The target is an ABM domain-containing protein from Chloroflexota.

Target sequence: MSAREEAAMYVSILTGRVAKENWVPLERSFEKEVTKRPPKGLMDSYLVQSEDDPASWQVVSIWATKAEFKDFEKTEQANVFVELLCDGGTVPNRLGYVTVGRYERV

Starting minibinder sequence: QASASDEEEEDERLYRRYLRMLRLVERKLRELKAAGEDDSDQFEFLRRFKRHAIRVLRRLIRRRRRRRRRRRRRRRQ

This is the structural model for those sequences.
């Protein structure tokens, strides 16, 4: 892993399909998790639903470093959202991105 | 009683769900390896999730075995 990748902010996007009866449980589980002490390195986390395909959901998380995300990925806490996003009969997809530019409105 | 029957029904639903997920994950892992992507972040993610799914399935199998043993004991009593 290059030094640039280790030092840059890291974006993780977990995508899955969720049956309608599990949308509210998913929202509640996310809310429960975000009220806990955040994992080391987590900067922001978003639960989003596709407008065009409401069964398609994502957990988008922004991490100070890739290494901190990888440490989190090994925990049982990370499995909670993976399990919820498996509900629609597909395996969740996880994509990772190194941040190369950002704009922050104050 | 109804609660015990409901618990068994839920366990079997979860078993089928996780078995299906494990099969899908294994297929995807094979596809990624065939494409030369077995060192990718997606491959590592899926391998880790496969281990988790196996742990869940083992737990459900153990619960099923305990229920079967309890039913046999009650019939003999």
């Amino acid at each position: 892993m290059s030094a640039r990748e280790e030092a840059a902010m890291y974006v993780s996007i977990l995508t899955g399909r969720v049956a309608k009866e599990n949308w509210v449980p998913l929202e509640r589980s996310f809310e429960k998790e975000v009220t806990k002490r955040p994992p080391k390195g987590l900067m922001d986390s978003y639960l989003v639903q596709s407008e065009d395909d409401p069964a398609s959901w994502q957990v988008v998380s922004i991490w100070a470093t890739k290494a901190e995300f990888k440490d989190f990925e090994k925990t049982e806490q990370a499995n909670v959202f993976v399990e919820l996003l498996c509900d629609g009969g597909t395996v969740p997809n996880r994509l990772g991105y190194v941040t190369v530019g950002r704009y922050e409105r104050v | 009683q109804a609660s015990a029957s409901d618990e068994e029904e839920e366990d079997e639903r979860l078993y089928r769900r996780y078995l299906r997920m494990l099969r899908l994950v294994e297929r995807k892992l094979r596809e990624l390896k065939a494409a030369g992507e077995d060192d990718s972040d997606q491959f590592e993610f899926l391998r880790r999730f496969k281990r988790h799914a196996i742990r869940v399935l083992r737990r459900l199998i153990r619960r099923r075995r305990r229920r079967r043993r309890r039913r046999r004991r009650r019939r003999r009593q």

Every structure and every change in binding described here is a computational prediction, unconfirmed by measurement.

The first step puts histidine in place of the binder's Arg17, tyrosine in place of Asp41, asparagine in place of Gln42 and phenylalanine in place of Glu44. Arg17 pairs with target Asp87 and hydrogen-bonds to the Glu83 backbone, Asp41 pairs with target Lys70, Gln42 meets target Asn93 and Arg94, and Glu44 has no regular partner. The predicted effect on binding is unfavorable. The variant cannot be placed reliably on the target, so contacts offer no explanation. The starting design remains the parent, the best design so far, on which the next step builds.

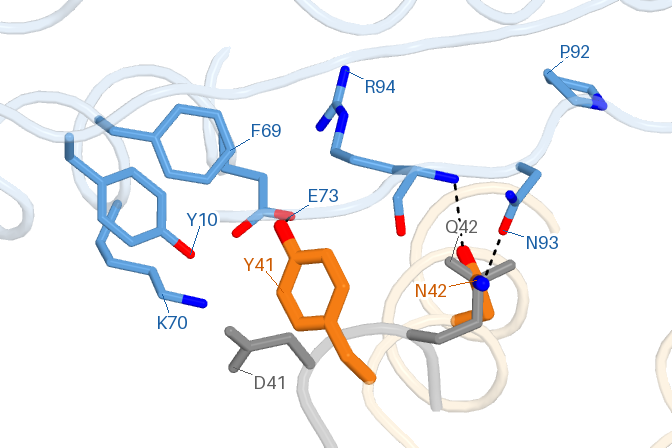
Tyrosine in place of Asp41 and asparagine in place of Gln42 near target Lys70, Asn93 and Arg94, with old side chains gray, new ones orange and target residues blue. Here and below, any dashes link polar atoms that lie close in one sampled model; the text counts only contacts that most of the models share.

Next comes asparagine in place of Arg55, which reaches from the binder's second helix to form a salt bridge with target Glu76. The binder is now predicted to bind far more readily, and this variant becomes the parent. Asn55 makes no lasting contact, and binder Arg17 loses its backbone hydrogen bond. These losses do not explain the gain, though relief of charge crowding in an arginine-rich helix might.

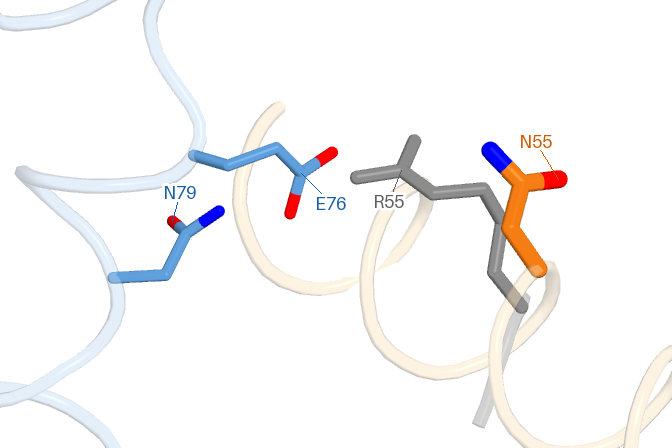
Asparagine in place of Arg55, with target Glu76 and Asn79.

Arginine in place of Gln42 changes a second-helix residue that lies against target Asn93 and hydrogen-bonds to the backbone of Pro92 and Arg94. The variant is expected to fall far short of the parent. Arg42 touches and hydrogen-bonds to Asn93, but the backbone bonds are gone. In this parent, glutamine's amide, both donor and acceptor, seems the better match for the target's main chain.

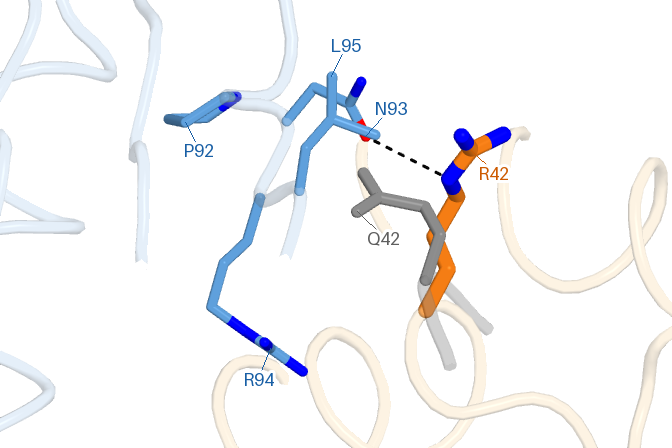
Arginine in place of Gln42, beside target Pro92, Asn93 and Arg94.

Binder His52 rests on target Asn79 and hydrogen-bonds to it, Glu76 and Glu83. Introduce phenylalanine in its place and the prediction is a decline in binding. The new ring lies against Glu76 and Asn79 but cannot make those bonds, suggesting that this polar patch needs more than a ring of similar size.

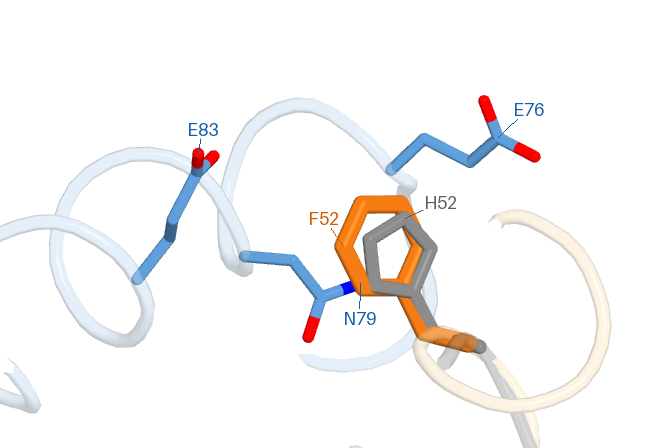
Phenylalanine in place of His52, among target Glu76, Asn79 and Glu83.

A combined step puts proline in place of Leu24, methionine in place of Gln42, valine in place of Leu46 and methionine in place of Phe49. On the target, the old residues touch Gly89, the Pro92 to Arg94 stretch, Val91 and the helix around Val82, respectively. The computed call is strongly unfavorable. Pro24, Met42 and Val46 only graze the target, while Met49 meets Val82, Cys86, Val91 and Pro92. Proline may distort the first helix, and the backbone bonds from position 42 vanish, but no swap can be singled out.

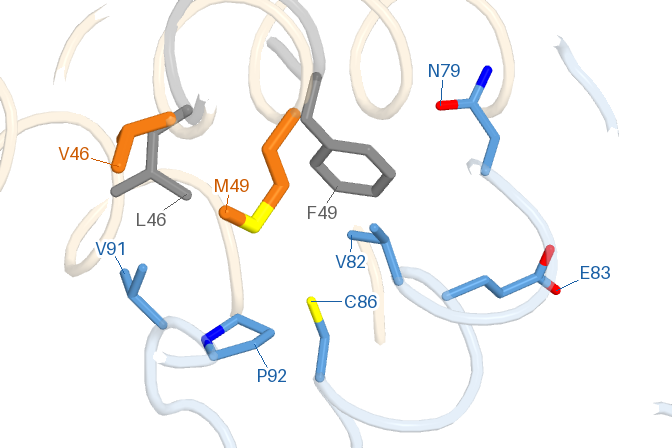
Methionine in place of Phe49 and valine in place of Leu46, with target Val82, Cys86, Val91 and Pro92.

On the first helix, lysine goes in place of Tyr18, which leans on target Glu83 and hydrogen-bonds to it. The modelled binder now binds less readily. Lys18 does form a salt bridge with Glu83, but a flexible ion pair probably repays less than a rigid ring that supplies both packing and a hydrogen bond.

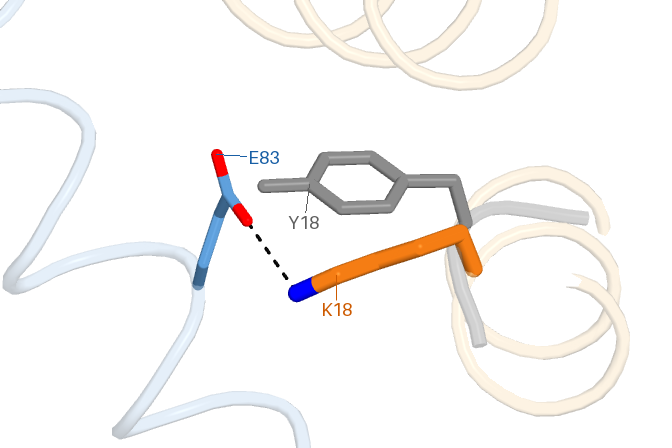
Lysine in place of Tyr18, beside target Glu83.

Asparagine in place of Arg48 shortens a second-helix side chain that lies along target Glu73 and pairs with its charge. Given this swap, binding is expected to fall short of the parent's. Asn48 finds no steady partner. Elsewhere, binder Arg17 trades its salt bridge for a backbone bond, and binder Met21 and Phe49 lose touch with target Glu83 and Asn79, respectively. The cost may lie in this wider shift.

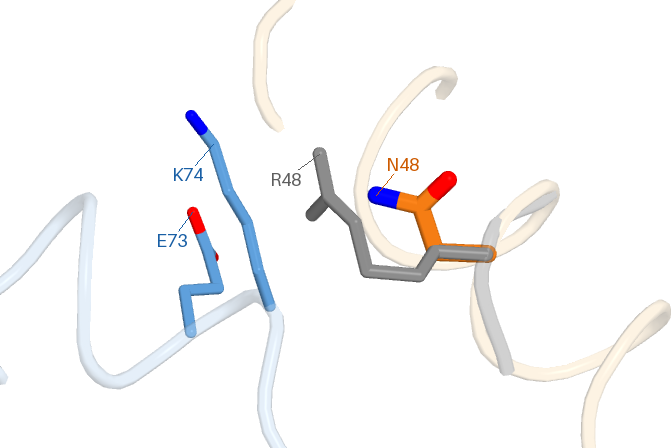
Asparagine in place of Arg48, with target Glu73 and Lys74.

Binder Phe49 sits against Asn79, Val82, Glu83 and Cys86 on the target's helix. Put methionine in its place, this time alone, and predicted binding declines. Met49 keeps only Val82 from that set and reaches target Pro92. A slender, flexible chain apparently covers the helical surface less well than a flat ring.

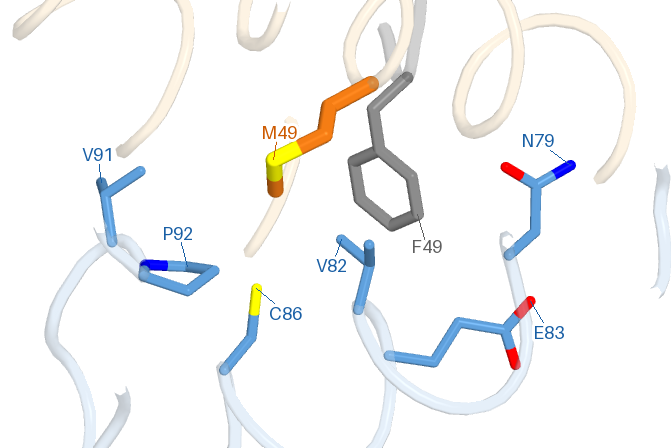
Methionine in place of Phe49, with target Asn79, Val82, Glu83, Cys86 and Pro92.

Histidine in place of Arg48 again alters the partner of target Glu73. Evaluated computationally, the swap is unfavorable. His48 hydrogen-bonds to the Glu73 backbone and touches target Lys74, yet binder Met21 and Phe49 lose the same packing as with asparagine. New local contacts seem not to offset a disturbance at the center of the interface.

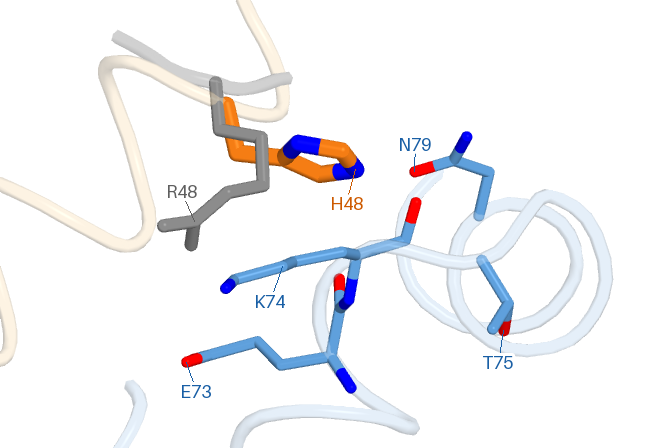
Histidine in place of Arg48, near target Glu73 and Lys74.

Aspartate in place of Arg48 reverses the charge facing target Glu73. The binder is predicted to bind about as before, and the parent stays. Asp48 has no lasting contact, binder Gln42 gains a hydrogen bond to target Asn93, and binder Phe49 loses target Cys86 while keeping Asn79. The Glu73 salt bridge thus looks dispensable, and its loss alone is unlikely to explain the asparagine and histidine results.

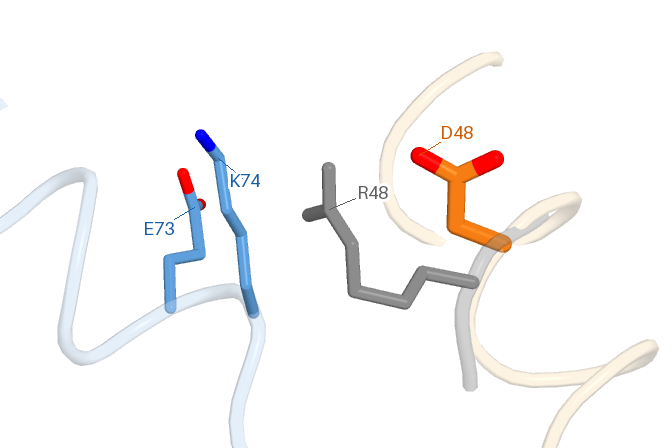
Aspartate in place of Arg48, near target Glu73 and Lys74.

Tyrosine in place of Arg17 changes the first-helix residue that forms a salt bridge with target Asp87. This variant is expected to bind far less well than the parent. Tyr17 hydrogen-bonds to the backbone of target Glu83, while binder Phe49 slips off target Asn79. A neutral ring is probably a poor substitute for a positive charge beside these acidic residues.

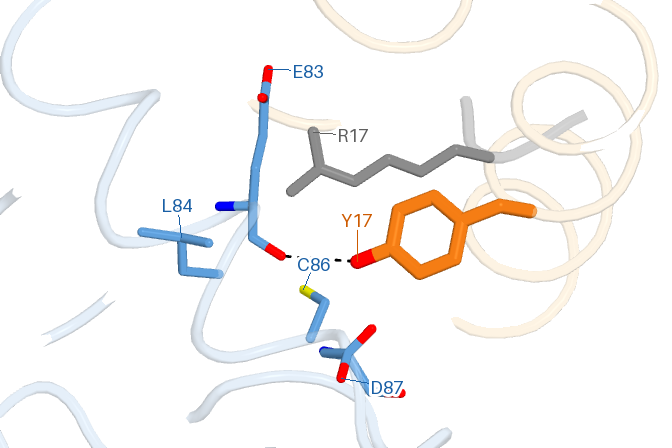
Tyrosine in place of Arg17, with target Glu83 and Asp87.

One turn along, binder Met21 nestles against target Glu83 and Cys86. Introduce histidine in its place and the result is a steep decline in predicted binding. His21 retains only Cys86. Binder Val25 picks up target Val91, but binder Phe49 and His52 both lose contacts, as if a rigid, polar ring unsettles the fit of the neighboring helix.

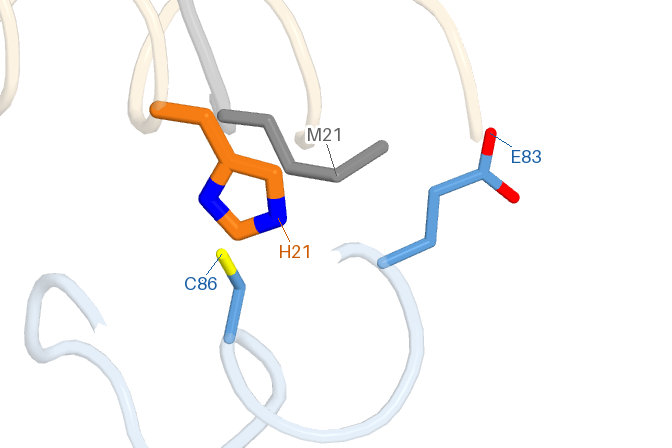
Histidine in place of Met21, beside target Glu83 and Cys86.

Tyrosine in place of Phe49 adds a hydroxyl to the ring that covers target Asn79, Val82, Glu83 and Cys86. The computed verdict is strongly unfavorable. Tyr49 touches only Val82, and binder His52 loses its hydrogen bond to target Glu76. The site likely offers neither room nor a partner for the hydroxyl, which is costly to remove from water.

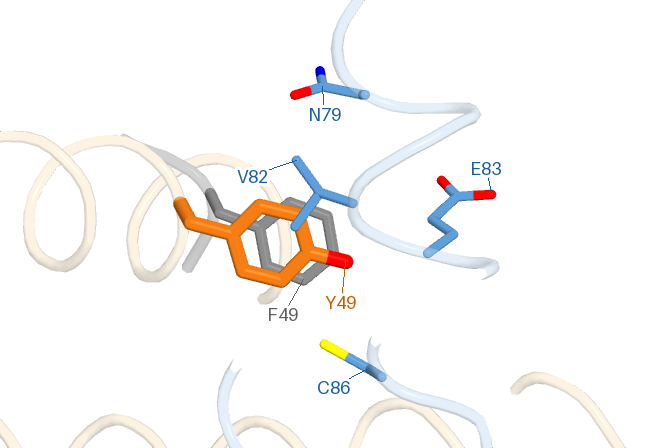
Tyrosine in place of Phe49, with target Asn79, Val82, Glu83 and Cys86.

Farther along the second helix, arginine goes in place of Ile61, which has no regular contact with the target. The binder is now predicted to bind less readily. Arg61 is likewise unengaged. Some distant contacts appear while binder Met21 and Phe49 lose some packing, so any effect seems indirect.

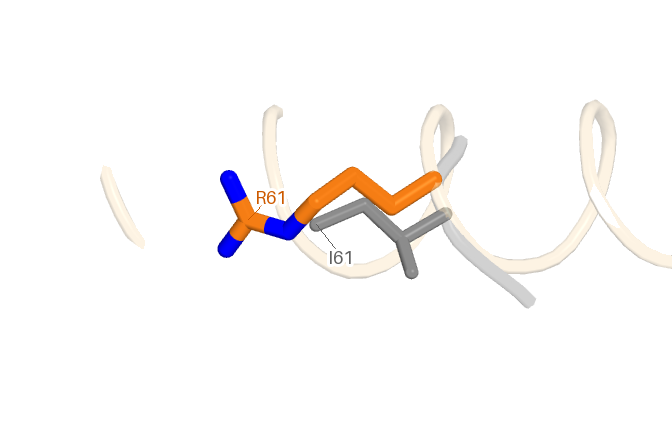
Arginine in place of Ile61, with no target residue close enough to draw.

Isoleucine in place of Met21 brings a branched side chain to the position touching target Glu83 and Cys86. The variant is expected to surpass the parent, and the swap is carried forward alongside Asn55. Ile21 touches the same residues. Being nonpolar and less flexible than methionine, it may fill the space while giving up less freedom on binding.

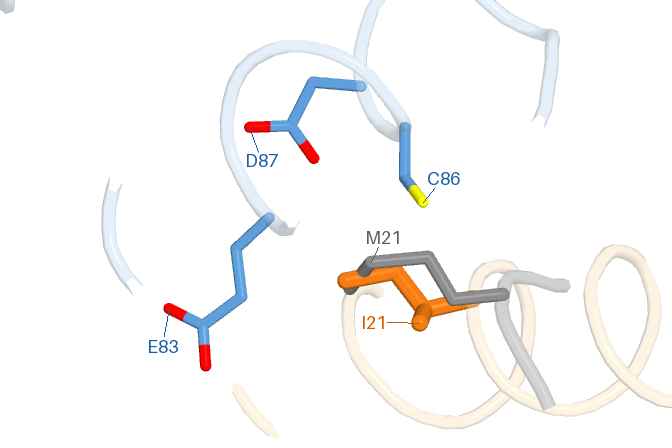
Isoleucine in place of Met21, with target Glu83, Cys86 and Asp87.

Put glutamine in place of the new Ile21, at that same contact with target Glu83 and Cys86, and modelled binding drops sharply. Gln21 keeps only Cys86, and among other rearrangements binder Phe49 leaves target Asn79. Together with the histidine result, this suggests that position 21 needs a nonpolar side chain.

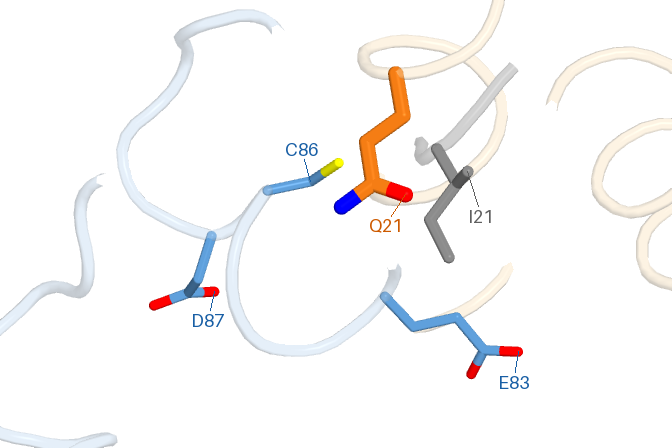
Glutamine in place of Ile21, with target Glu83, Cys86 and Asp87.

Glutamine in place of Leu14 alters a first-helix residue with no steady partner on the target. The computed call is neutral, and the parent is retained. Gln14 also stays out of the interface, which probably explains why added polarity is tolerated here.

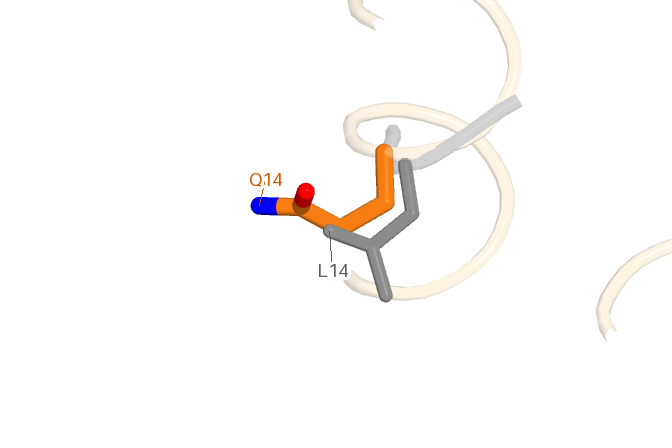
Glutamine in place of Leu14, with no target residue close enough to draw.

Another combined step puts glycine in place of Asp39, arginine in place of Gln42, alanine in place of Arg51 and valine in place of Ala53. Of these, only Gln42 steadily engages the target, at Pro92, Asn93 and Arg94. The binder is now predicted to bind more readily, and all four swaps pass into the parent. Arg42 lies against Asn93 and hydrogen-bonds to the backbone of target Val91, while binder Arg48 stops packing against target Glu73. Gly39 in the loop and Ala51 and Val53 in the second helix make no lasting target contacts. Arg42 alone fared badly in an earlier parent, so its surroundings appear to matter, but credit cannot go to any one swap.

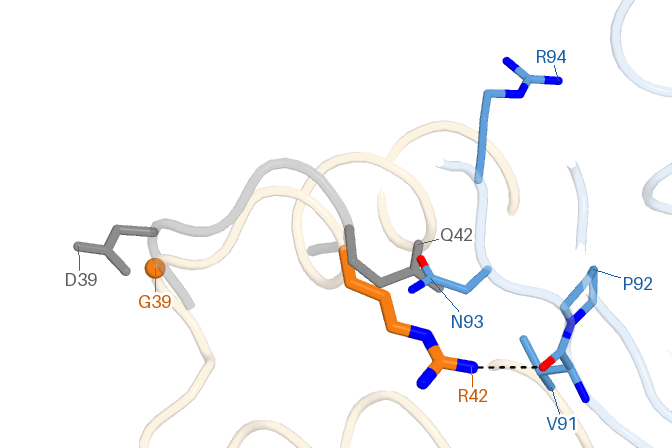
Arginine in place of Gln42 and glycine in place of Asp39, with target Val91, Pro92, Asn93 and Arg94.

Arginine in place of Ile61 is tried again in this parent, where the isoleucine still has no steady target contact. The variant is expected roughly to equal the parent and is not kept. Arg61 remains unengaged, while binder Arg42 adds a hydrogen bond to target Asn93. The contacts do not show why the swap is tolerated now and was costly earlier.

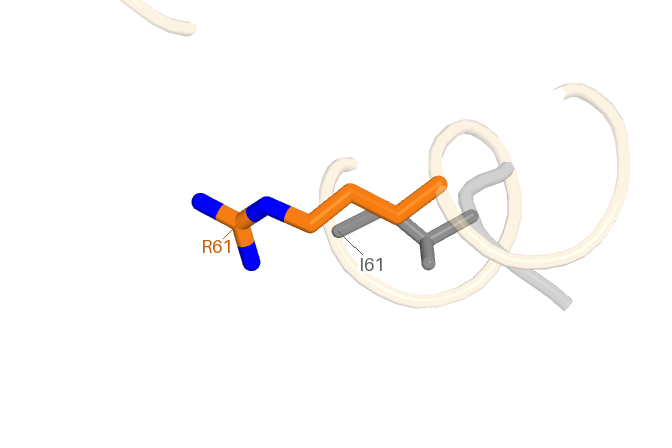
Arginine in place of Ile61, with no target residue near enough to show.

The best design overall carries Ile21, Gly39, Arg42, Ala51, Val53 and Asn55. It is predicted to bind far better than the starting design, and its interface is modelled with confidence.

Final sequence: QASASDEEEEDERLYRRYLRILRLVERKLRELKAAGEDGSDRFEFLRRFKAHVINVLRRLIRRRRRRRRRRRRRRRQ

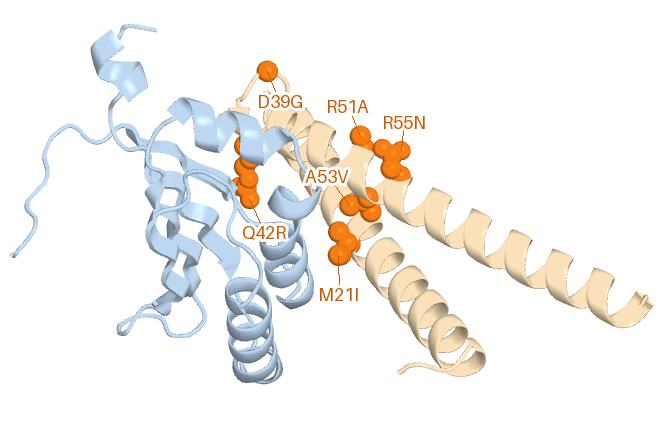
The whole final complex, with the target pale blue, the binder pale orange and side chains that differ from the start as orange spheres.

The predictions favor a binder that covers the target's helix around Val82 and Cys86 with nonpolar side chains and meets the nearby acidic residues with polar ones. At the center, binder position 49 does best with phenylalanine and position 21 with isoleucine, among the residues tried. Around them, the favored binder residues are Arg17 for a salt bridge to target Asp87, Tyr18 for packing and a hydrogen bond to target Glu83, and His52 for hydrogen bonds to target Asn79 and Glu83.

Other contacts in the final model are not tested singly: binder Leu24, Lys28 and Leu46 line the target's loop at Gly89 and Val91, Phe45 lies against target Val82 and Arg94, and Arg59 pairs with target Glu76. Position 42 appears to want a hydrogen bond to the target's backbone, from glutamine or, in the right surroundings, arginine. Not every salt bridge is worth keeping, since asparagine is strongly preferred to arginine at 55 and aspartate matches arginine at 48.

The predictions argue against polar residues at 21, methionine or tyrosine at 49, tyrosine at 17, lysine at 18, phenylalanine at 52, and asparagine or histidine at 48. Many unfavorable swaps also separate binder Phe49 from target Asn79, even from a distance, so a change at the rim is best judged together with its effect on the central packing.